Nanobody substitutions against a bacterial hexapeptide repeat protein

A tryptophan, the only one in the target sequence, sits on a strand of the binding site, in company with two valines and a loop lysine. The target is a bacterial transferase hexapeptide repeat protein from Eubacteriales, possibly one domain of it, and the binder is a nanobody. All structures and outcomes here are computed predictions, with nothing measured at the bench.

Target: MFFVHRVLINARRIVITAYYRFVYRDRFVYGQHFKFRGNFKLYIEPTGRVEFGDNCFVNNYFSATSIKKIKIGNDCIFGEGVKIYDHNHKYSEKNAGISIHSQGFTSKEVSIGNNCWIASNVTILAGVHIGDNCVIGANCLIYKDVPAGSVIKHKEELMGGIQ

Starting nanobody: DVQLQESGGGSVQAGGSLTLSCTASGLDSRATLMGWYRQAPGKERELIATILSATRIGYKDSVQGRFIITRDNTGDNTKSTVTLQMNRLKPEDTAVYYCNTEDLWTGKETWGQGTRVTVSS

Co-folded model of the target and the binder:
């Protein structure tokens, strides 16, 4: 049973990889020994690109949505439920009264260096550059650049009348 | 379940040094962040140092250069001991220091009981 489960996981990964390579072609690129588990989701617009380097491992429920570029270096590990976006809907007071959907998108490249551990439920927003050798703790929302060698942990702040 | 054993602490005069130690077991040391938080009277608990490995260390600015965190893992990676060397201590470093672990796969945290550090002027 243990061997059968591993074989099925590997076969599914190969099929899903082939599917994304067929659909996205040069917009989805990965290196040697790239592996992922279940519910691996890529949404790459015609203008977008998602790249993984060598020896990356992606746990369950990874999601990347790209209209510009998401580049990930070598030897990165992603925990469950990691989400990466290289864009936001545009909105301005000048265009108030026009649907947010109709105002288009802003986009900025996202990059992650080599040898990073992105823990569970981390969300990475447009324009973020994470340097090499970073550890991003679980549940972090990353909206600013992270210098190489950083260890970031989530800090929860509860607001309201809780007693 | 992760088990934590804290040691060290006590009272010291300003300019002195103390060493805190925390041994964690029941974990995978390669996938667990360890470090210290502190809570001064009347203040929120704050992260001061965290470590995954010798090349992956974070410090709060107020302790950078004065505090040194190191980590020693057992060969089977089921136990880990972190050490916080606190140098050039100031009265504002007076707090209860809590060892903390975070499992990088799950996000689960485990907290120590706390170790009191008092720095007198």
């Amino acid at each position: 049973m243990f061997f059968v489960h591993r074989v099925l996981i590997n076969a599914r990964r190969i099929v899903i990889t082939a599917y994304y390579r067929f659909v996205y072609r040069d917009r989805f690129v990965y290196g040697q020994h790239f592996k992922f588990r279940g519910n691996f989701k890529l949404y790459i617009e015609p203008t977008g690109r998602v790249e993984f380097g060598d020896n990356c491992f992606v746990n369950n429920y990874f999601s990347a949505t790209s209209i510009k570029k998401i580049k990930i270096g070598n030897d990165c590990i992603f925990g469950e439920g990691v989400k990466i976006y290289d864009h936001n809907h545009k909105y301005s007071e000048k265009n108030a009264g026009i649907s947010i959907h109709s105002q288009g998108f802003t986009s900025k490249e996202v990059s992650i260096g080599n040898n990073c551990w992105i823990a569970s439920n981390v969300t990475i927003l447009a324009g973020v550059h994470i340097g090499d050798n970073c550890v991003i703790g679980a549940n972090c929302l990353i909206y600013k650049d992270v210098p190489a060698g950083s260890v970031i942990k989530h800090k929860e702040e509860l607001m309201g009348g809780i007693q | 379940d992760v088990q934590l054993q804290e040691s060290g602490g006590g009272s010291v005069q300003a300019g002195g040094s103390l060493t805190l130690s925390c041994t964690a077991s029941g974990l995978d040391s390669r996938a667990t962040l360890m470090g210290w938080y502190r809570q001064a009277p009347g203040k929120e608990r704050e992260l001061i140092a965290t470590i995954l490995s010798a090349t992956r260390i974070g410090y709060k600015d107020s302790v950078q250069g004065r505090f040194i965190i190191t980590r020693d893992n057992t060969g089977d990676n089921t136990k880990s001991t972190v050490t916080l060397q606190m140098n050039r201590l100031k009265p504002e470093d007076t707090a209860v220091y809590y060892c903390n672990t975070e499992d990088l796969w799950t996000g689960k945290e485990t907290w120590g009981q706390g170790t009191r550090v008092t720095v007198s002027s």

Numbering runs sequentially along each chain and follows no antibody scheme. At the start, the binder's A31, L104 and W105 gather around target W117, while its Y37, N100, E102 and E109 make polar contacts with target K153. Each round modifies the template, the best design so far, and is compared with it.

Round 1 combines G58→D in CDR2 with E102→T in CDR3, and predicted affinity is lower. In the template, G58 grazes target V151, and E102 forms a salt bridge with target K153 and a hydrogen bond to the A138 backbone. The variant cannot be placed reliably. Losing the charge pair is a plausible cause, but the substitutions cannot be judged separately. Neither is kept.

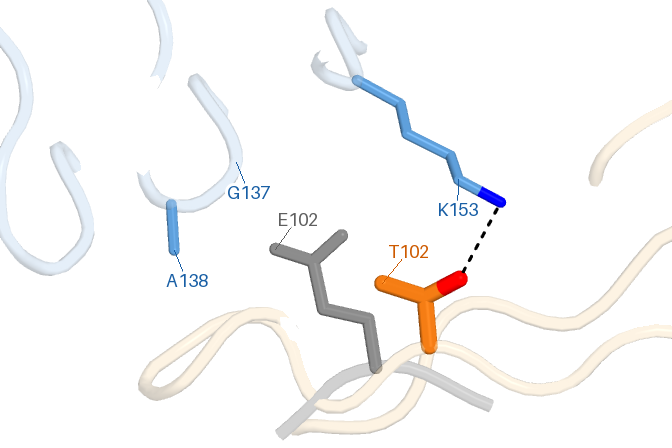
E102→T near target G137, A138 and K153, with the old side chain gray, the new one orange and target residues blue. Dashes in these pictures mark polar contacts in a single prediction; the text goes by what most predictions agree on, which may be fewer bonds.

Round 2 pairs G58→I with L104→I in CDR3, which is expected to hurt. L104 rests against target W117, A119 and V135, and the variant has no dependable binding geometry. Isoleucine branches closer to the backbone than leucine and may fit poorly, though the added bulk at 58 could also be responsible. The template stands.

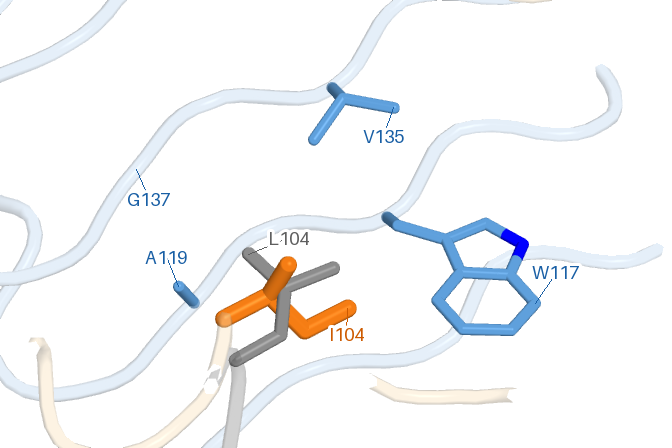
L104→I beside target W117, A119, V135 and G137.

Round 3 tries N100→D in CDR3, leaving predicted affinity about the same. The hydrogen bond to target K153 becomes a salt bridge, while binder Y37 loses its hydrogen bond to that lysine and L52 its contact with target V135. These changes may cancel, and N100 stays.

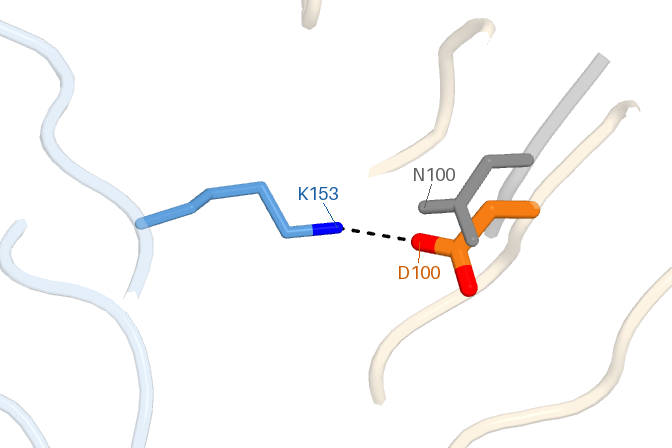
N100→D next to target K153.

In round 4, L52→F and T55→R, both in CDR2, are expected to enhance affinity. L52 touches target V135, whereas the larger phenylalanine ring reaches W117 too. Position 55 has no persistent contact before or after. Elsewhere, binder L104 gains a backbone hydrogen bond with target S120, Y37 trades its hydrogen bond to K153 for packing, and R56 loses its hold on V135 and the N115 backbone. Wider hydrophobic coverage is a reasonable explanation, although F52 is not tested alone. The pair becomes the template.

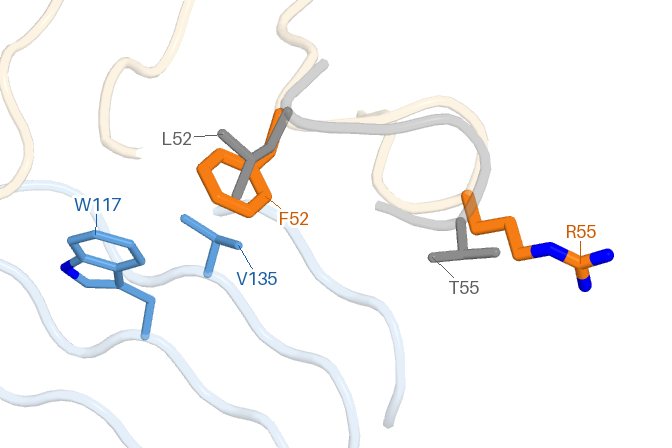
L52→F and T55→R, with target W117 and V135.

Round 5 brings L33→V in CDR1 and S53→D in CDR2, and predicted affinity is higher. The shorter valine keeps leucine's contact with target V151 but no longer reaches K153. Neither residue at 53 engages the target consistently. Binder R56 shifts its hydrogen bond to the backbone of target N115, L104 loses its bond with S120, and W105 leaves N59. These contacts do not readily explain the gain. Both substitutions carry forward.

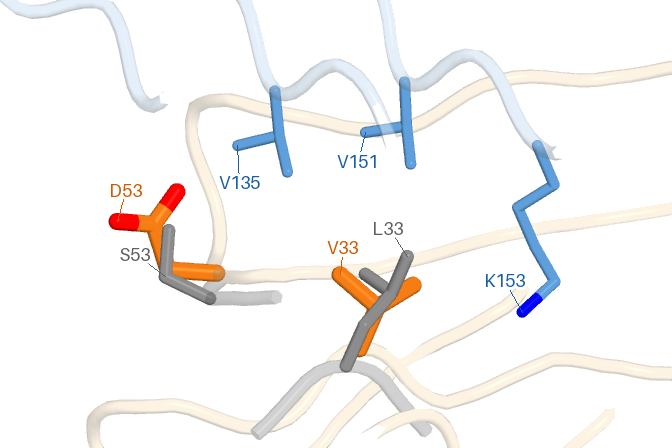
L33→V and S53→D, with target V135, V151 and K153.

Round 6, L104→Y, is expected to reduce affinity sharply. Leucine lies against target W117 and V135, and with tyrosine no trustworthy complex emerges. A large ring with a polar tip may not fit this hydrophobic spot. L104 is retained.

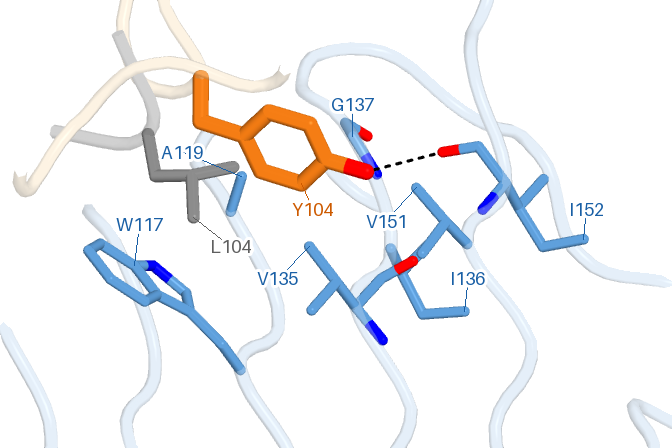
L104→Y among target residues including W117, A119 and V135.

Round 7 makes A31→S in CDR1 together with L104→N, and predicted affinity is much lower. Both original side chains touch target W117, and the variant's placement is uncertain. Polar groups probably suit this nonpolar surface poorly, but the share of each substitution is unknown. Both are dropped.

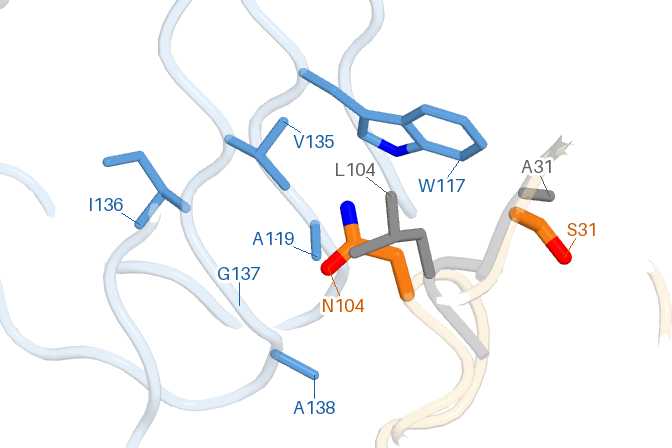
L104→N and A31→S, with target residues including W117, A119 and V135.

Round 8 tests W105→M in CDR3, which is expected to hurt. The tryptophan spans target F57, I77 and W117, and its backbone hydrogen bonds to S120. Methionine keeps only the W117 contact, suggesting that a broad ring is needed to cover this patch. W105 stays.

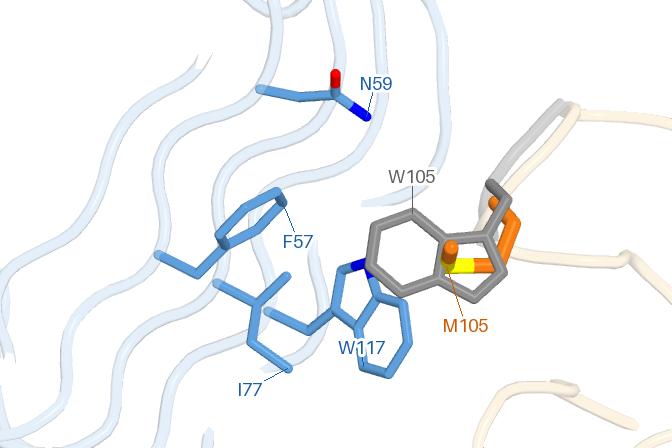
W105→M facing target F57, N59, I77 and W117.

With R56→K in CDR2, round 9 is expected to help. Arginine hydrogen bonds to the backbone of target N115 and leans on N133. Lysine gives up the hydrogen bond and lies against both N133 and V135. Its slimmer chain may settle better along the valine while preserving the positive charge. K56 joins the template.

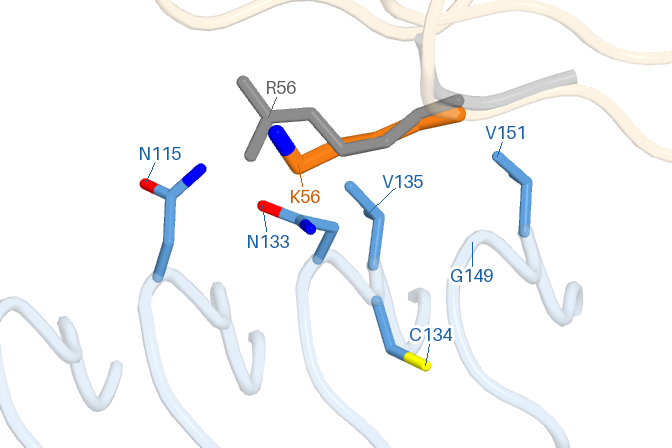
R56→K near target residues including N115, N133 and V135.

Round 10 changes D53→T, and predicted affinity falls steeply. Neither side chain has a lasting target contact, and binder K56 even gains a hydrogen bond to the target N115 backbone, so the contacts do not explain the result. Aspartate might support the shape or charge balance of CDR2. It is kept.

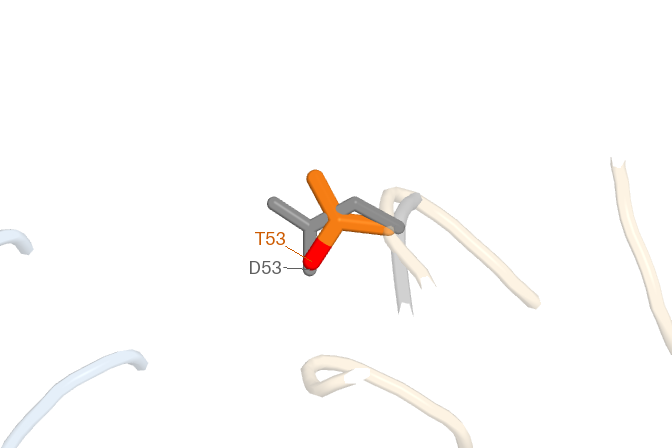
D53→T, with no target residue close enough to be drawn.

In round 11, L104→M is expected to hurt badly. Methionine preserves the contacts with target W117 and V135 and adds A119, so lost contacts cannot account for the drop. The position may depend on leucine's particular branched shape more than on hydrophobicity alone. The template is unchanged.

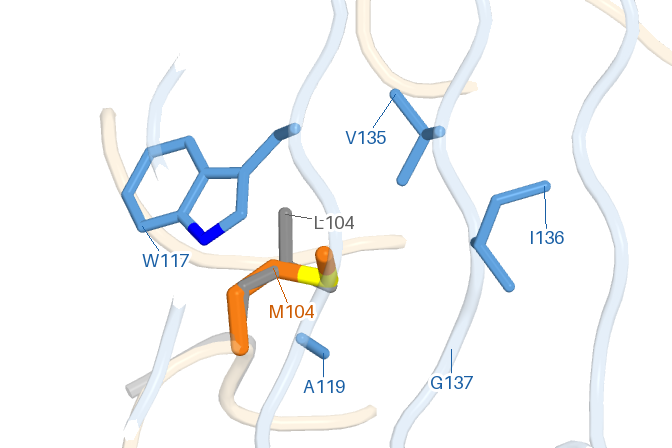
L104→M alongside target residues including W117, A119 and V135.

Round 12 makes R55→K, with essentially no change in predicted affinity. Arginine only skims target N133 and G149, while lysine rests on N133. Either long, positive side chain seems acceptable here, and R55 remains.

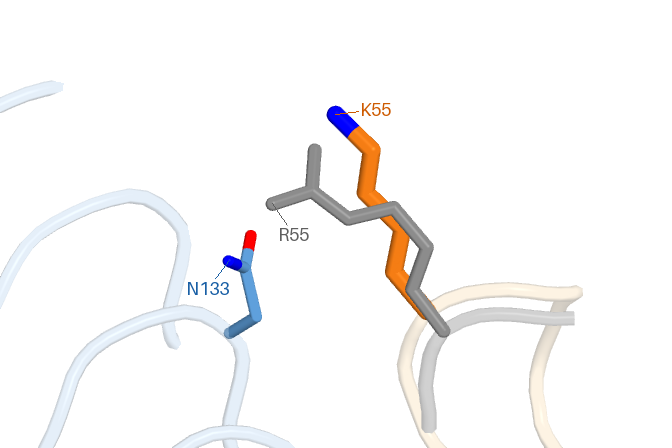
R55→K beside target N133.

For L104→V in round 13, predicted affinity is far lower. The model finds no convincing arrangement to replace the one in which leucine meets target W117 and V135. Valine is shorter and branches earlier, which again points to a shape requirement. Leucine stays.

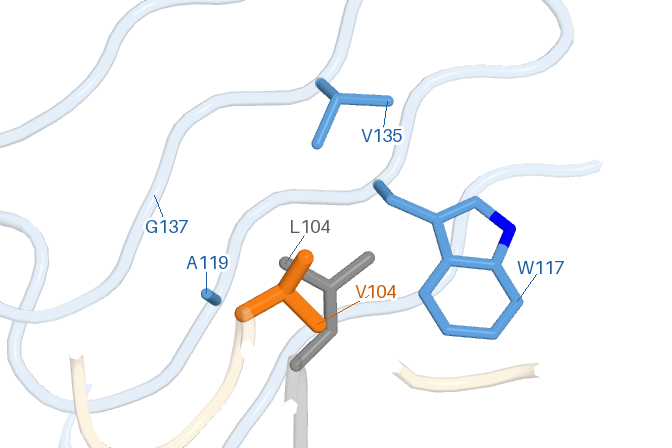
L104→V with target W117, A119, V135 and G137.

Round 14 introduces E109→L in CDR3 and is expected to reduce affinity greatly. Glutamate forms a salt bridge with target K153, whereas leucine makes no stable target contact. The lysine apparently benefits from this acidic partner even with binder E102 still present. E109 is retained.

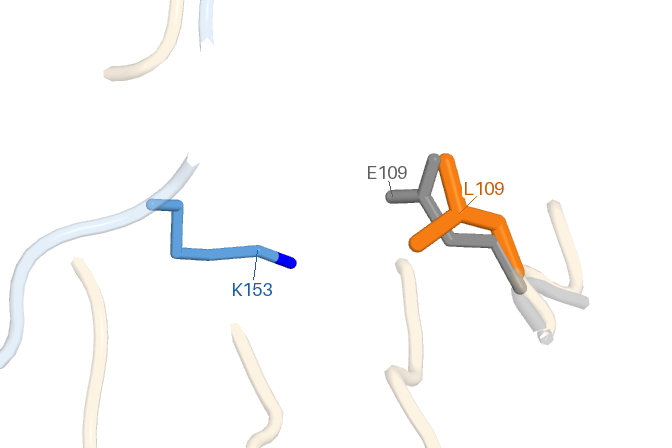
E109→L near target K153.

Round 15, G58→S, is expected to enhance affinity. Glycine only brushes target V151, while serine sits against it and hydrogen bonds to its backbone. Binder T50 gains a hydrogen bond to that backbone as well. A small hydroxyl side chain seems well suited to reaching the main chain here. S58 is kept.

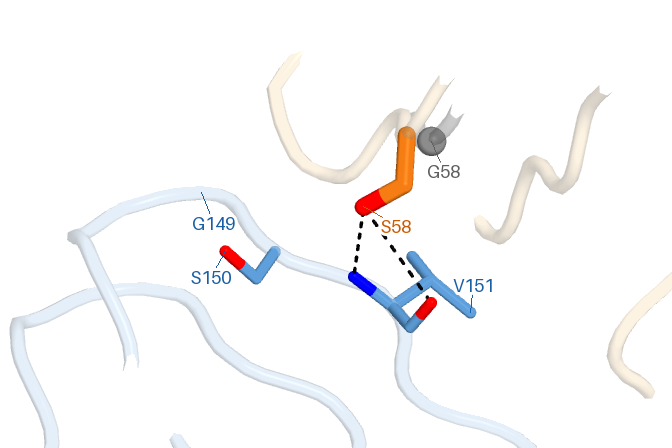
G58→S beside target G149, S150 and V151.

This template is the best design overall, carrying L33→V, L52→F, S53→D, T55→R, R56→K and G58→S. Its predicted affinity is far higher than at the start, and its interface is modelled with confidence. That model also shows binder E44 in a salt bridge with target K155, R55 hydrogen bonded to target N133, and I57 in a backbone hydrogen bond with target G149.

Final nanobody: DVQLQESGGGSVQAGGSLTLSCTASGLDSRATVMGWYRQAPGKERELIATIFDARKISYKDSVQGRFIITRDNTGDNTKSTVTLQMNRLKPEDTAVYYCNTEDLWTGKETWGQGTRVTVSS

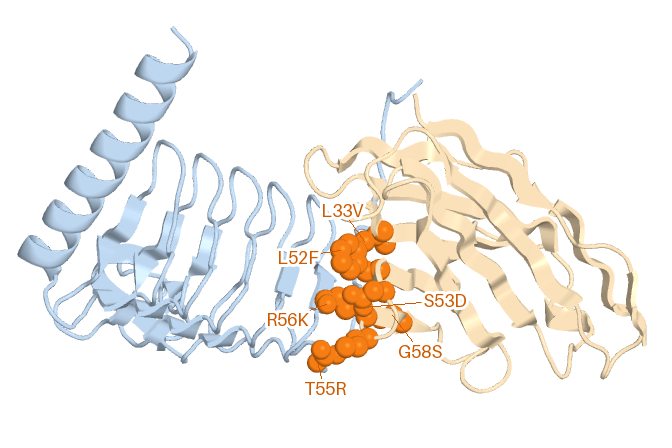
The whole final complex, with the target pale blue, the binder pale orange and side chains that differ from the start as orange spheres.

The predictions favor a binder that covers target W117 and V135 with closely fitted hydrophobic side chains. Leucine is preferred at binder position 104, and tryptophan at 105 extends the coverage to target F57 and I77. F52 and A31 complete this patch, though neither is tested alone. Around target K153, the models favor the acid at binder position 109, accompanied by E102 and either asparagine or aspartate at 100. In CDR2, they favor serine at 58 for the target V151 backbone, lysine at 56 along target N133 and V135, either arginine or lysine at 55, and aspartate over threonine at 53 despite its lack of steady contact. The changes to avoid, by these predictions, are replacing L104 even with a similar hydrophobic residue, giving up the ring of W105, and removing an acidic partner from target K153.